Designing a binder for a bacterial glutathione-specific gamma-glutamylcyclotransferase

A glutamate on an exposed helix is the most distinctive feature of the site considered here, because one small patch of the binder meets it with several side chains at once. The helix belongs to glutathione-specific gamma-glutamylcyclotransferase from Paraburkholderia, and the binder is a minibinder of 70 residues. No laboratory measurements were made; the structures and the binding outcomes below are all computed.

Target sequence: MVEFEKRQVATLHGWHRSFCLRMVAGRASLNNPGRMLALQRGSHTQGVVLKLPEATLEEELGLREMVLGSYQPTWAPVTLDDGTETHAIAFVADESREKFEADSCVETVAPLISAASGKFGSNTEYLLKLHEALSECSVEDRYIAELANAVYRLSRVATCDVTGTSE

Starting binder sequence: MKKLEIIFKNGDGNIQSLKSGENQPYKLLYVELTKDKLIIKVQTKKGHIIEMIIDEFQLSMIDIESIKIE

Computed backbone of the complex, before any changes:
Amino acid sequence: MVEFEKRQVATLHGWHRSFCLRMVAGRASLNNPGRMLALQRGSHTQGVVLKLPEATLEEELGLREMVLGSYQPTWAPVTLDDGTETHAIAFVADESREKFEADSCVETVAPLISAASGKFGSNTEYLLKLHEALSECSVEDRYIAELANAVYRLSRVATCDVTGTSE
Amino acid sequence: MKKLEIIFKNGDGNIQSLKSGENQPYKLLYVELTKDKLIIKVQTKKGHIIEMIIDEFQLSMIDIESIKIE
């Protein structure tokens, strides 16, 4: 019995989600750079673990590196939803790259995301779609939720001025 | 027998291509770009078929130059 794709929620130890990469195209621009998601060292995060056949693993990693570039495949400890402790390959940010931004606090990132847009849409849409996708998988990520709420509040301030115009 | 080719700049800024001809190192079997994802299917030199789905979050990392299907 061979299982190519098996989705399982797990906790990844030693890495957390962060909007630590600068985005200057797609859903941002050079004039108004945005941010995009990567795994950054520290803490932990919930995610989905896929089981891959050992026979194709090396070929799968090679194709992924060709297409996405030098995200670093790194073995990291995970705790599965049944309590099993094992290891999985995580693709993590390369902090030596020019696009890496050291400050990814919600207060820093939310205004950048709320102001950025490009040819494929807004940086806000990127974040909100990510937040929705995590919720649909029953994955909890407090940083993403806080960031989504902060960006949402900034958008509501921009749209609430209509009620205060006259009297 | 369709001729397939995709040319793109990957996440490191390197120009890459996949095509339906010889394996180098992957033989392109299928390519589809929608609004929010890119689907690539290849055959490896060992004969394995691999499908990679680049979702809308990963598409921000690459820059697609051209997709040719004949």
């Amino acid at each position: 019995m061979v299982e190519f794709e098996k989705r399982q929620v797990a906790t990844l130890h030693g890495w957390h989600r962060s909007f630590c990469l600068r985005m200057v195209a797609g859903r941002a621009s050079l004039n108004n750079p945005g941010r995009m998601l990567a795994l950054q060292r520290g803490s932990h995060t919930q995610g989905v673990v896929l089981k891959l056949p050992e026979a194709t693993l090396e070929e799968e990693l090679g194709l992924r590196e060709m297409v996405l570039g030098s995200y670093q495949p790194t073995w990291a400890p995970v705790t599965l939803d049944d309590g099993t402790e094992t290891h999985a390959i995580a693709f993590v940010a390369d902090e030596s790259r020019e696009k890496f931004e050291a400050d990814s606090c919600v207060e820093t990132v939310a205004p950048l995301i709320s102001a950025a847009s490009g040819k494929f849409g807004s940086n806000t849409e990127y974040l909100l779609k990510l937040h929705e996708a995590l919720s649909e998988c029953s994955v909890e990520d407090r940083y993403i939720a806080e960031l989504a709420n902060a960006v949402y509040r900034l958008s509501r301030v921009a749209t609430c001025d209509v009620t205060g115009t006259s009297e | 027998m369709k001729k397939l080719e995709i040319i793109f700049k990957n996440g490191d800024g390197n120009i890459q291509s996949l095509k339906s001809g010889e394996n180098q190192p992957y033989k392109l079997l299928y390519v589809e770009l929608t609004k929010d994802k890119l689907i690539i299917k290849v055959q490896t030199k060992k004969g394995h078929i691999i499908e990679m789905i680049i979702d809308e979050f990963q598409l921000s990392m690459i820059d697609i130059e051209s997709i040719k299907i004949e």

The glutamate is target Glu59. In the starting model, binder Thr44 and His48 hydrogen-bond to it, and Lys46 and Ile50 lie against it. Further along the same helix the surface turns greasy, with target Leu63, Met66 and Val67 covered by binder residues such as Leu18, Tyr26 and Met52. Basic target residues lie around this strip: Arg97 faces binder Asp12, while Arg27 and Lys129 face binder Glu56. The starting binder is the first parent sequence, and each candidate is compared with the parent sequence of its moment.

The first candidate carries p.Glu56Asp/p.Met61Leu, two replacements in binder loops. It is predicted to bind about as tightly as the parent sequence, which stays in place. Asp56 keeps the salt bridges to target Arg27 and Lys129, and Leu61 still rests on Met36, Leu68 and Tyr71. Both replacements preserve the character of the side chain, acidic in one case and greasy in the other, which probably explains the small effect.

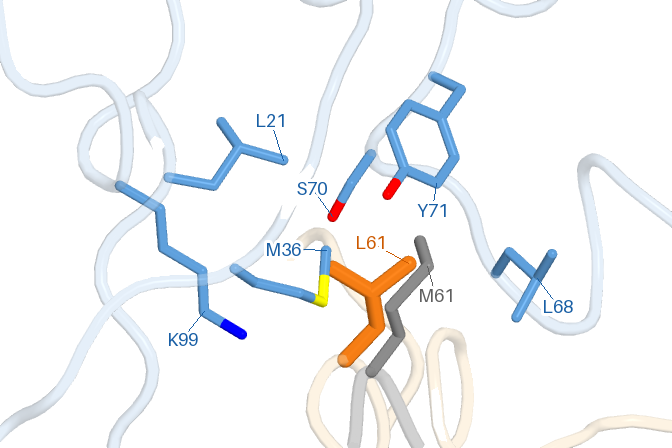
Close-up of p.Met61Leu, with the old side chain in gray, the new one in orange and target residues, including Met36, Leu68 and Tyr71, in blue. Dashes in these pictures mark polar contacts in a single prediction; the text counts only contacts that most of the models share.

The next candidate is p.Ile50Val, on a binder strand facing the acidic end of the helix. Predicted binding is essentially unchanged, and the parent sequence is kept. Isoleucine touches target Glu59, Glu60 and Leu63, whereas the shorter valine reaches only Glu60. Binder His48 gains contact with Glu59, but Tyr26 loses a hydrogen bond to that residue's backbone. The trimmed side chain is still greasy, which may be why the loss costs so little.

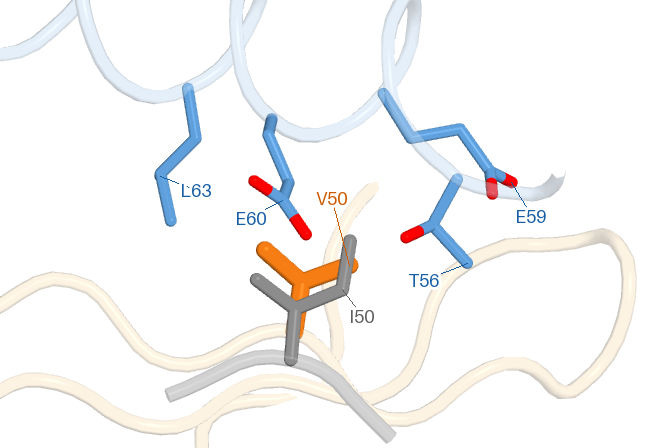
Close-up of p.Ile50Val beside target Thr56, Glu59, Glu60 and Leu63.

Position 61 returns with p.Met61Phe. This candidate is predicted to bind much more weakly, so the parent sequence stands. The methionine sits among target Met36, Leu68 and Tyr71, but the model cannot place the phenylalanine reliably, and its contacts cannot be read. A plausible reason is shape: a broad, rigid ring may fit less easily here than a slimmer, flexible chain.

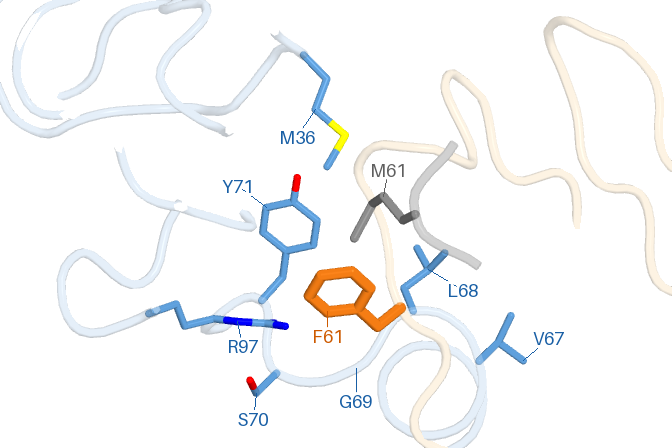
Close-up of p.Met61Phe, laid onto the earlier pose, near target Met36, Leu68 and Tyr71.

In p.Asp12Tyr, the replacement falls in the binder loop that faces target Arg97. The candidate is predicted to bind about as well as the parent sequence, which is not replaced. Asp12 forms a salt bridge with Arg97 and hydrogen bonds with Ser70. Tyr12 gives up the charge pairing but hydrogen-bonds to Arg97 and to the backbone of Gly69, and lies against both residues and Ser70. These new polar contacts probably offset the lost charge.

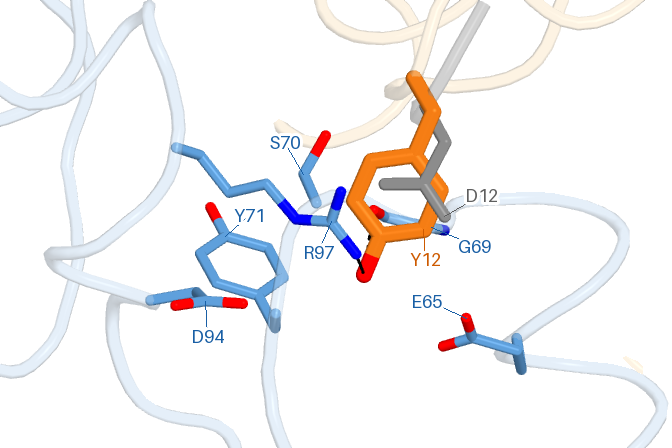
Close-up of p.Asp12Tyr near target Gly69, Ser70 and Arg97.

With p.Met61Lys, a charged side chain enters the loop position already tried with leucine and phenylalanine. It is predicted to strengthen binding, and the replacement is carried forward in a new parent sequence. Lys61 stays against target Met36, leaves Leu68, reaches Tyr126 and hydrogen-bonds to Tyr71. Elsewhere, the backbone of binder Gly11 gains hydrogen bonds to Val67 and Lys99, while Glu56 loses its salt bridge with Arg27. Lysine probably suits the spot because it joins a long, flexible chain to a polar end.

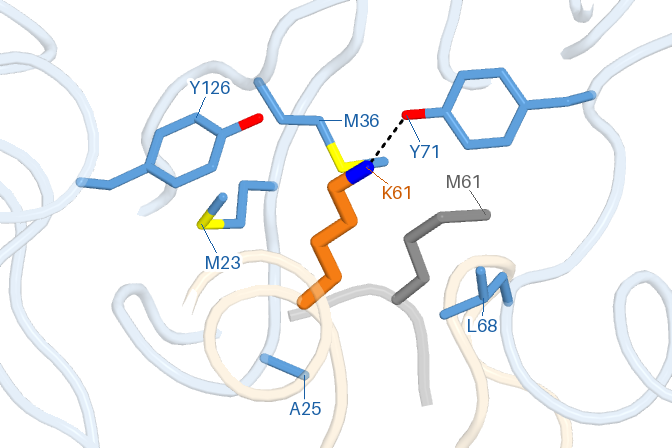
Close-up of p.Met61Lys near target Met36, Tyr71 and Tyr126.

Three replacements come together in p.Asp12Tyr/p.Leu18Met/p.Gln58Gly. The candidate is predicted to bind much more weakly and is set aside. In the parent sequence, Asp12 hydrogen-bonds to target Ser70, Leu18 covers Met66 from a strand, and Gln58 lies on Leu68 from a loop. None of the three new side chains is placed dependably. Tyrosine at 12 was tolerated alone in the starting binder, so it need not be the culprit, but the contacts do not show which change is.

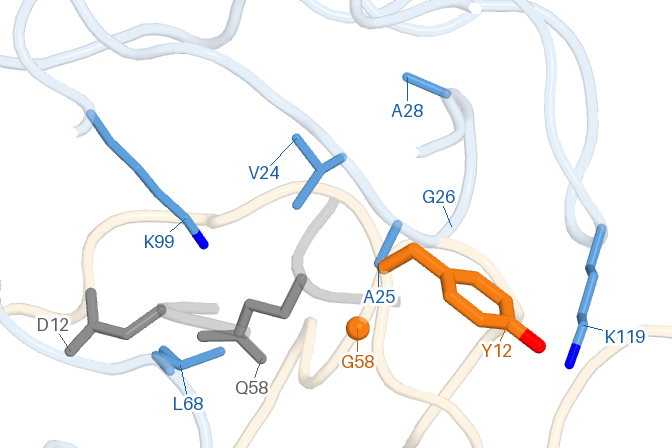
Close-up of p.Asp12Tyr and p.Gln58Gly, laid onto the earlier pose, near target Leu68 and Lys99.

Another pair of loop changes, p.Asp12Gln/p.Ile62Val, is predicted to weaken binding greatly, leaving the parent sequence as it was. Gln12 exchanges the hydrogen bonds to target Ser70 for others to Glu65 and the backbone of Gly69. Ile62 pairs with Gly26 backbone to backbone, and Val62 has only slight contact with Val67 and Leu68. Gly11 also loses its bonds to Val67 and Lys99. The lost backbone pairing may contribute, but the two replacements cannot be separated.

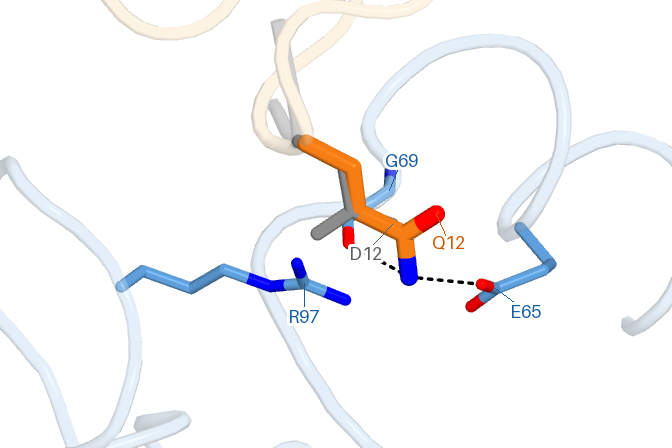
Close-up of p.Asp12Gln, with the old binder laid onto the new pose, near target Glu65, Gly69 and Arg97.

The candidate p.Lys9Trp/p.Gln58Val places a large aromatic side chain on the first strand and a greasy one in the loop. It is predicted to bind far more weakly, and neither change is kept. Lys9 makes only slight contact with target Ala25 and Leu30, while Gln58 rests on Leu68. Neither new side chain has a trustworthy position. Tryptophan's bulk could be a problem at a spot so lightly used, though the pairing leaves this open.

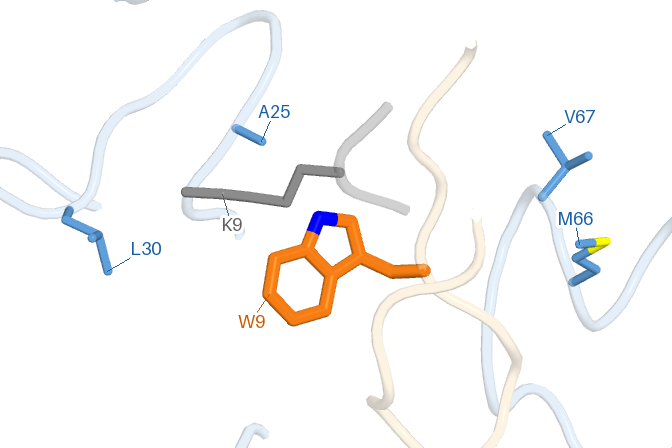
Close-up of p.Lys9Trp, laid onto the earlier pose, near target Ala25 and Leu30.

Next comes p.Ile50Val/p.Glu56Asp/p.Leu59Lys. This triple replacement is predicted to weaken binding severely, so the parent sequence remains. There, Ile50 covers target Glu59 and Leu63, Glu56 pairs with Lys129, and Leu59 lies on Phe120; the model settles on no dependable position for any of the replacements. The first two changes were harmless in earlier candidates, which casts suspicion on putting a charged lysine where leucine meets an aromatic ring. Those tests used the starting binder, however, so the inference is tentative.

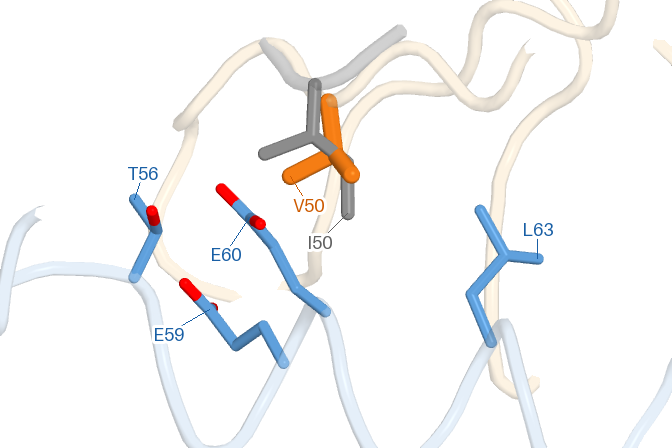
Close-up of p.Ile50Val, laid onto the earlier pose, near target Glu59, Glu60 and Leu63.

In p.Ile39Thr/p.Phe57Leu/p.Gln58Glu, one replacement lies on a strand away from the target and two lie in the loop beside target Lys129. The candidate is predicted to bind more tightly, and all three changes enter the new parent sequence. Residue 39 has no lasting target contact before or after. Leu57 keeps Tyr126, Lys129 and Leu130 but releases Ala133, and Glu58 stays on Leu68 as Gln58 did. Binder Glu56 now also rests against Lys129. These modest shifts do not account for the gain or show which replacement matters.

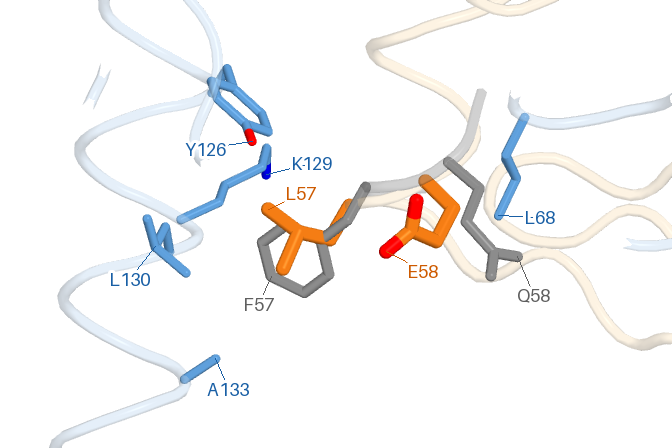
Close-up of p.Phe57Leu and p.Gln58Glu near target Leu68, Tyr126, Lys129, Leu130 and Ala133.

The pair p.Asn10Ile/p.Lys35Glu joins a strand change to a loop change. It is predicted to strengthen binding, and both replacements are carried forward. Asn10 hydrogen-bonds to the backbone of target Met66 and touches Val67; Ile10 instead lies on Gly69, while its own backbone hydrogen-bonds to Ser70 and Arg97. Lys35 has no steady partner, whereas Glu35 forms a salt bridge with Lys129. The whole pose moves as well, and Asp12 now bonds to the backbone of Glu98 despite the like charge nearby. With so much changing together, the contacts cannot assign the credit.

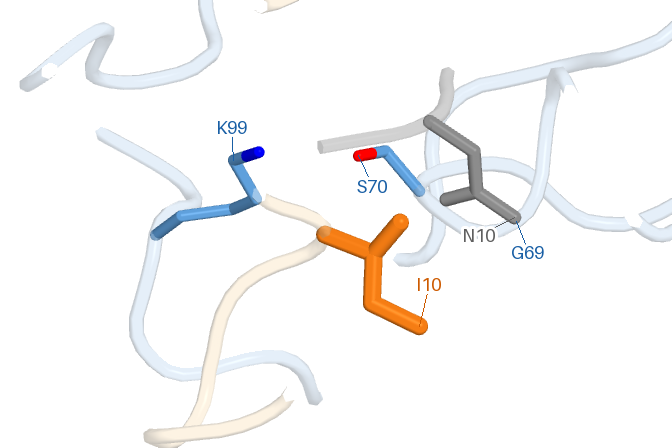
Close-up of p.Asn10Ile, with the old binder laid onto the new pose, near target Gly69, Ser70 and Lys99.

Two strand residues that grip Glu59 change together in p.Thr44Lys/p.His48Asn. The candidate is predicted to bind far more weakly, and the parent sequence holds. Both Thr44 and His48 hydrogen-bond to this glutamate, and His48 also lies on target Thr56. The model gives no reliable position for either new side chain. Lysine's charge should suit a glutamate, so charge alone does not explain the result, and the contacts offer no better answer.

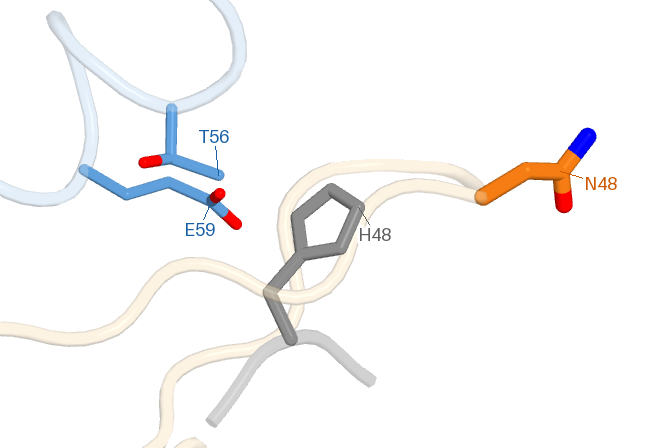
Close-up of p.His48Asn, laid onto the earlier pose, near target Thr56 and Glu59.

A single replacement, p.Glu65Lys, reverses a charge on the binder's last strand. It is predicted to weaken binding greatly and is not adopted. Glu65 lies against target Ala25, and Lys65 cannot be placed with any assurance. The reversed charge may be unwelcome here, but contact with one alanine does not explain so large a loss.

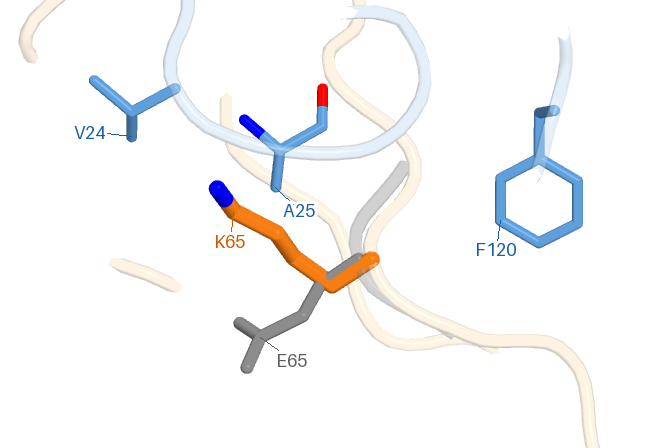
Close-up of p.Glu65Lys, laid onto the earlier pose, near target Val24, Ala25 and Phe120.

The candidate p.Glu35Gln removes the loop charge that faces Lys129. Predicted binding is nearly the same, and glutamate is retained. The salt bridge disappears, leaving glutamine with only a glancing contact with Lys129. This suggests that the salt bridge contributes little by itself, perhaps because it lies at the margin of the contact area.

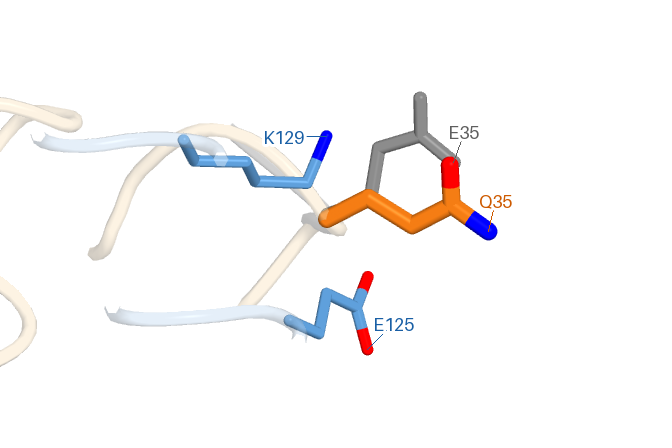
Close-up of p.Glu35Gln near target Glu125 and Lys129.

Position 35 changes again in p.Gln16Ile/p.Glu35Leu, alongside a strand residue that covers target Met66. This candidate is predicted to bind much more weakly, so neither replacement is kept. Gln16 lies on Met66 and Glu35 pairs with Lys129, but both new side chains lack a dependable placement. Because glutamine was tolerated at 35, losing the charge is an unlikely cause; leucine's lack of polarity is a possible one, unless isoleucine at 16 is to blame.

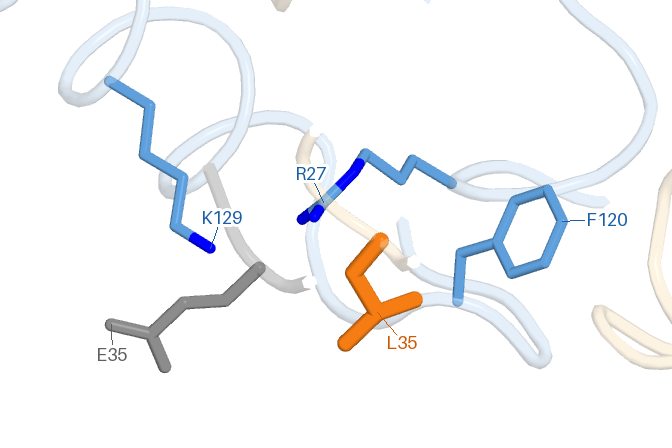
Close-up of p.Glu35Leu near target Arg27, Phe120 and Lys129.

In p.Asp12Phe/p.Lys46Arg, an aromatic ring replaces the acid facing Arg97, and one basic residue replaces another near Glu59. Binding is predicted to be far weaker, and the parent sequence is unchanged. Asp12 forms a salt bridge with Arg97 and hydrogen-bonds to the backbone of Glu98, while Lys46 lies against Glu59. The new side chains are not reliably positioned. Phenylalanine can neither pair with the arginine nor replace that hydrogen bond, which may matter more than the conservative change at 46.

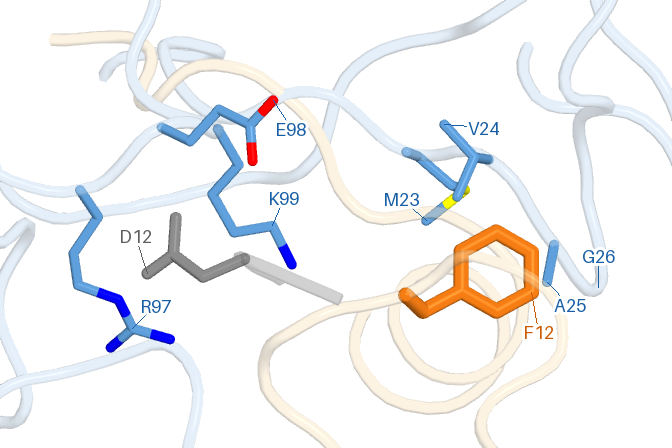
Close-up of p.Asp12Phe, laid onto the earlier pose, near target Arg97, Glu98 and Lys99.

The candidate p.Gln16Ile/p.Asp36Glu brings isoleucine back to position 16. It is predicted to bind about as tightly as the parent sequence, which is retained. Ile16 covers target Met66 just as Gln16 does, a reasonable match between greasy side chains. Glu36 loses the salt bridge that Asp36 makes with Lys129, while binder Asp63 gains a hydrogen bond to the backbone of Gly26. Isoleucine at 16 is therefore acceptable in this pairing.

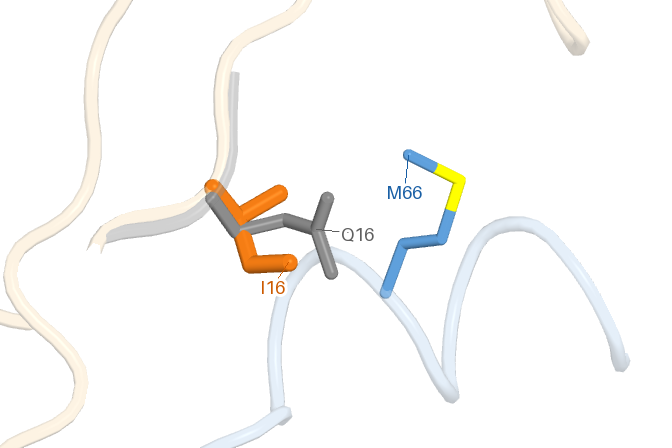
Close-up of p.Gln16Ile near target Met66.

Charges change at two loop positions in p.Glu56Lys/p.Leu59Glu. The candidate is predicted to weaken binding greatly, and the parent sequence is left intact. Glu56 lies along target Lys129, although close to the like-charged Glu136, and Leu59 rests on Tyr126. Neither replacement is placed convincingly. Lys56 would put two positive charges near each other, and Glu59 would set a charge where a greasy side chain meets a ring; either could be at fault.

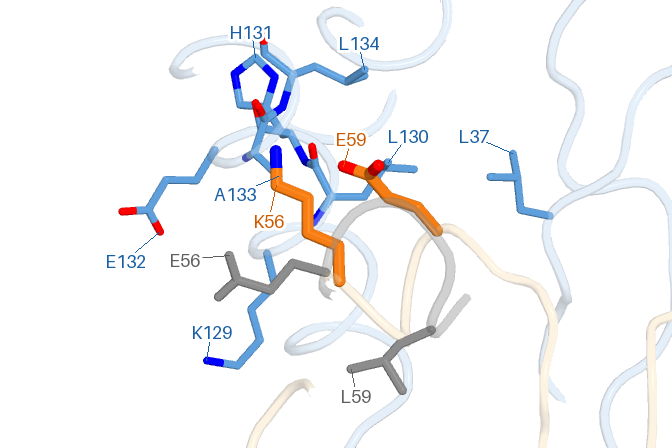
Close-up of p.Glu56Lys and p.Leu59Glu, laid onto the earlier pose, near target Lys129, Ala133 and Leu134.

The best design overall is therefore the parent sequence carrying p.Asn10Ile/p.Lys35Glu/p.Ile39Thr/p.Phe57Leu/p.Gln58Glu/p.Met61Lys. It is predicted to bind far more tightly than the starting binder, and the model places its interface with confidence.

Best binder sequence: MKKLEIIFKIGDGNIQSLKSGENQPYKLLYVELTEDKLTIKVQTKKGHIIEMIIDELELSKIDIESIKIE

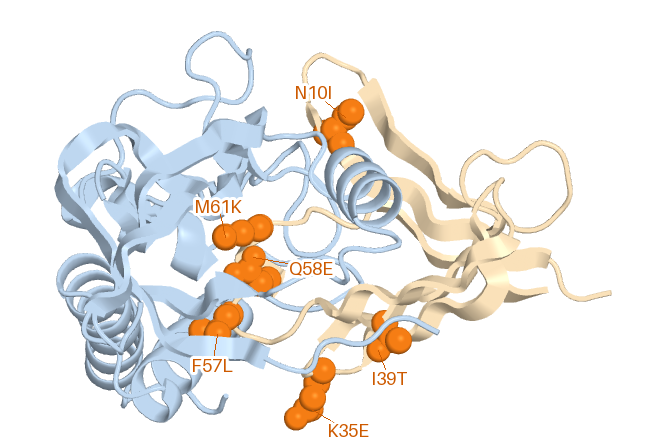
The whole complex, with the target in pale blue, the binder in pale orange and the side chains that differ from the starting binder as orange spheres.

What this target wants, as far as the predictions favor anything, is a binder that matches each part of a varied surface. At Glu59, Thr44 and His48 supply hydrogen bonds, and changing both together is costly. Ile50 covers the neighboring helix, where valine is tolerated alone. Around Met66, Leu18 and Tyr26 provide greasy and aromatic cover, and position 16 accepts glutamine or, in one pairing, isoleucine.

Near Arg97, Asp12 is the safest choice. Tyrosine matched it alone in the starting binder, but every combination that replaced it fared badly. Position 61 favors a slim, flexible side chain: lysine is better than methionine or leucine, and phenylalanine is much worse. Leu59 should probably stay greasy against Phe120 and Tyr126, since both candidates that put a charge there failed, though never in isolation. Near Lys129, an acid at 56 is a sensible choice, and 35 accepts glutamate or glutamine, while leucine is doubtful. Glu65 should be kept, because reversing its charge is costly by itself. Isoleucine at 10, leucine at 57 and glutamate at 58 belong to improved combinations, but their separate contributions remain unknown.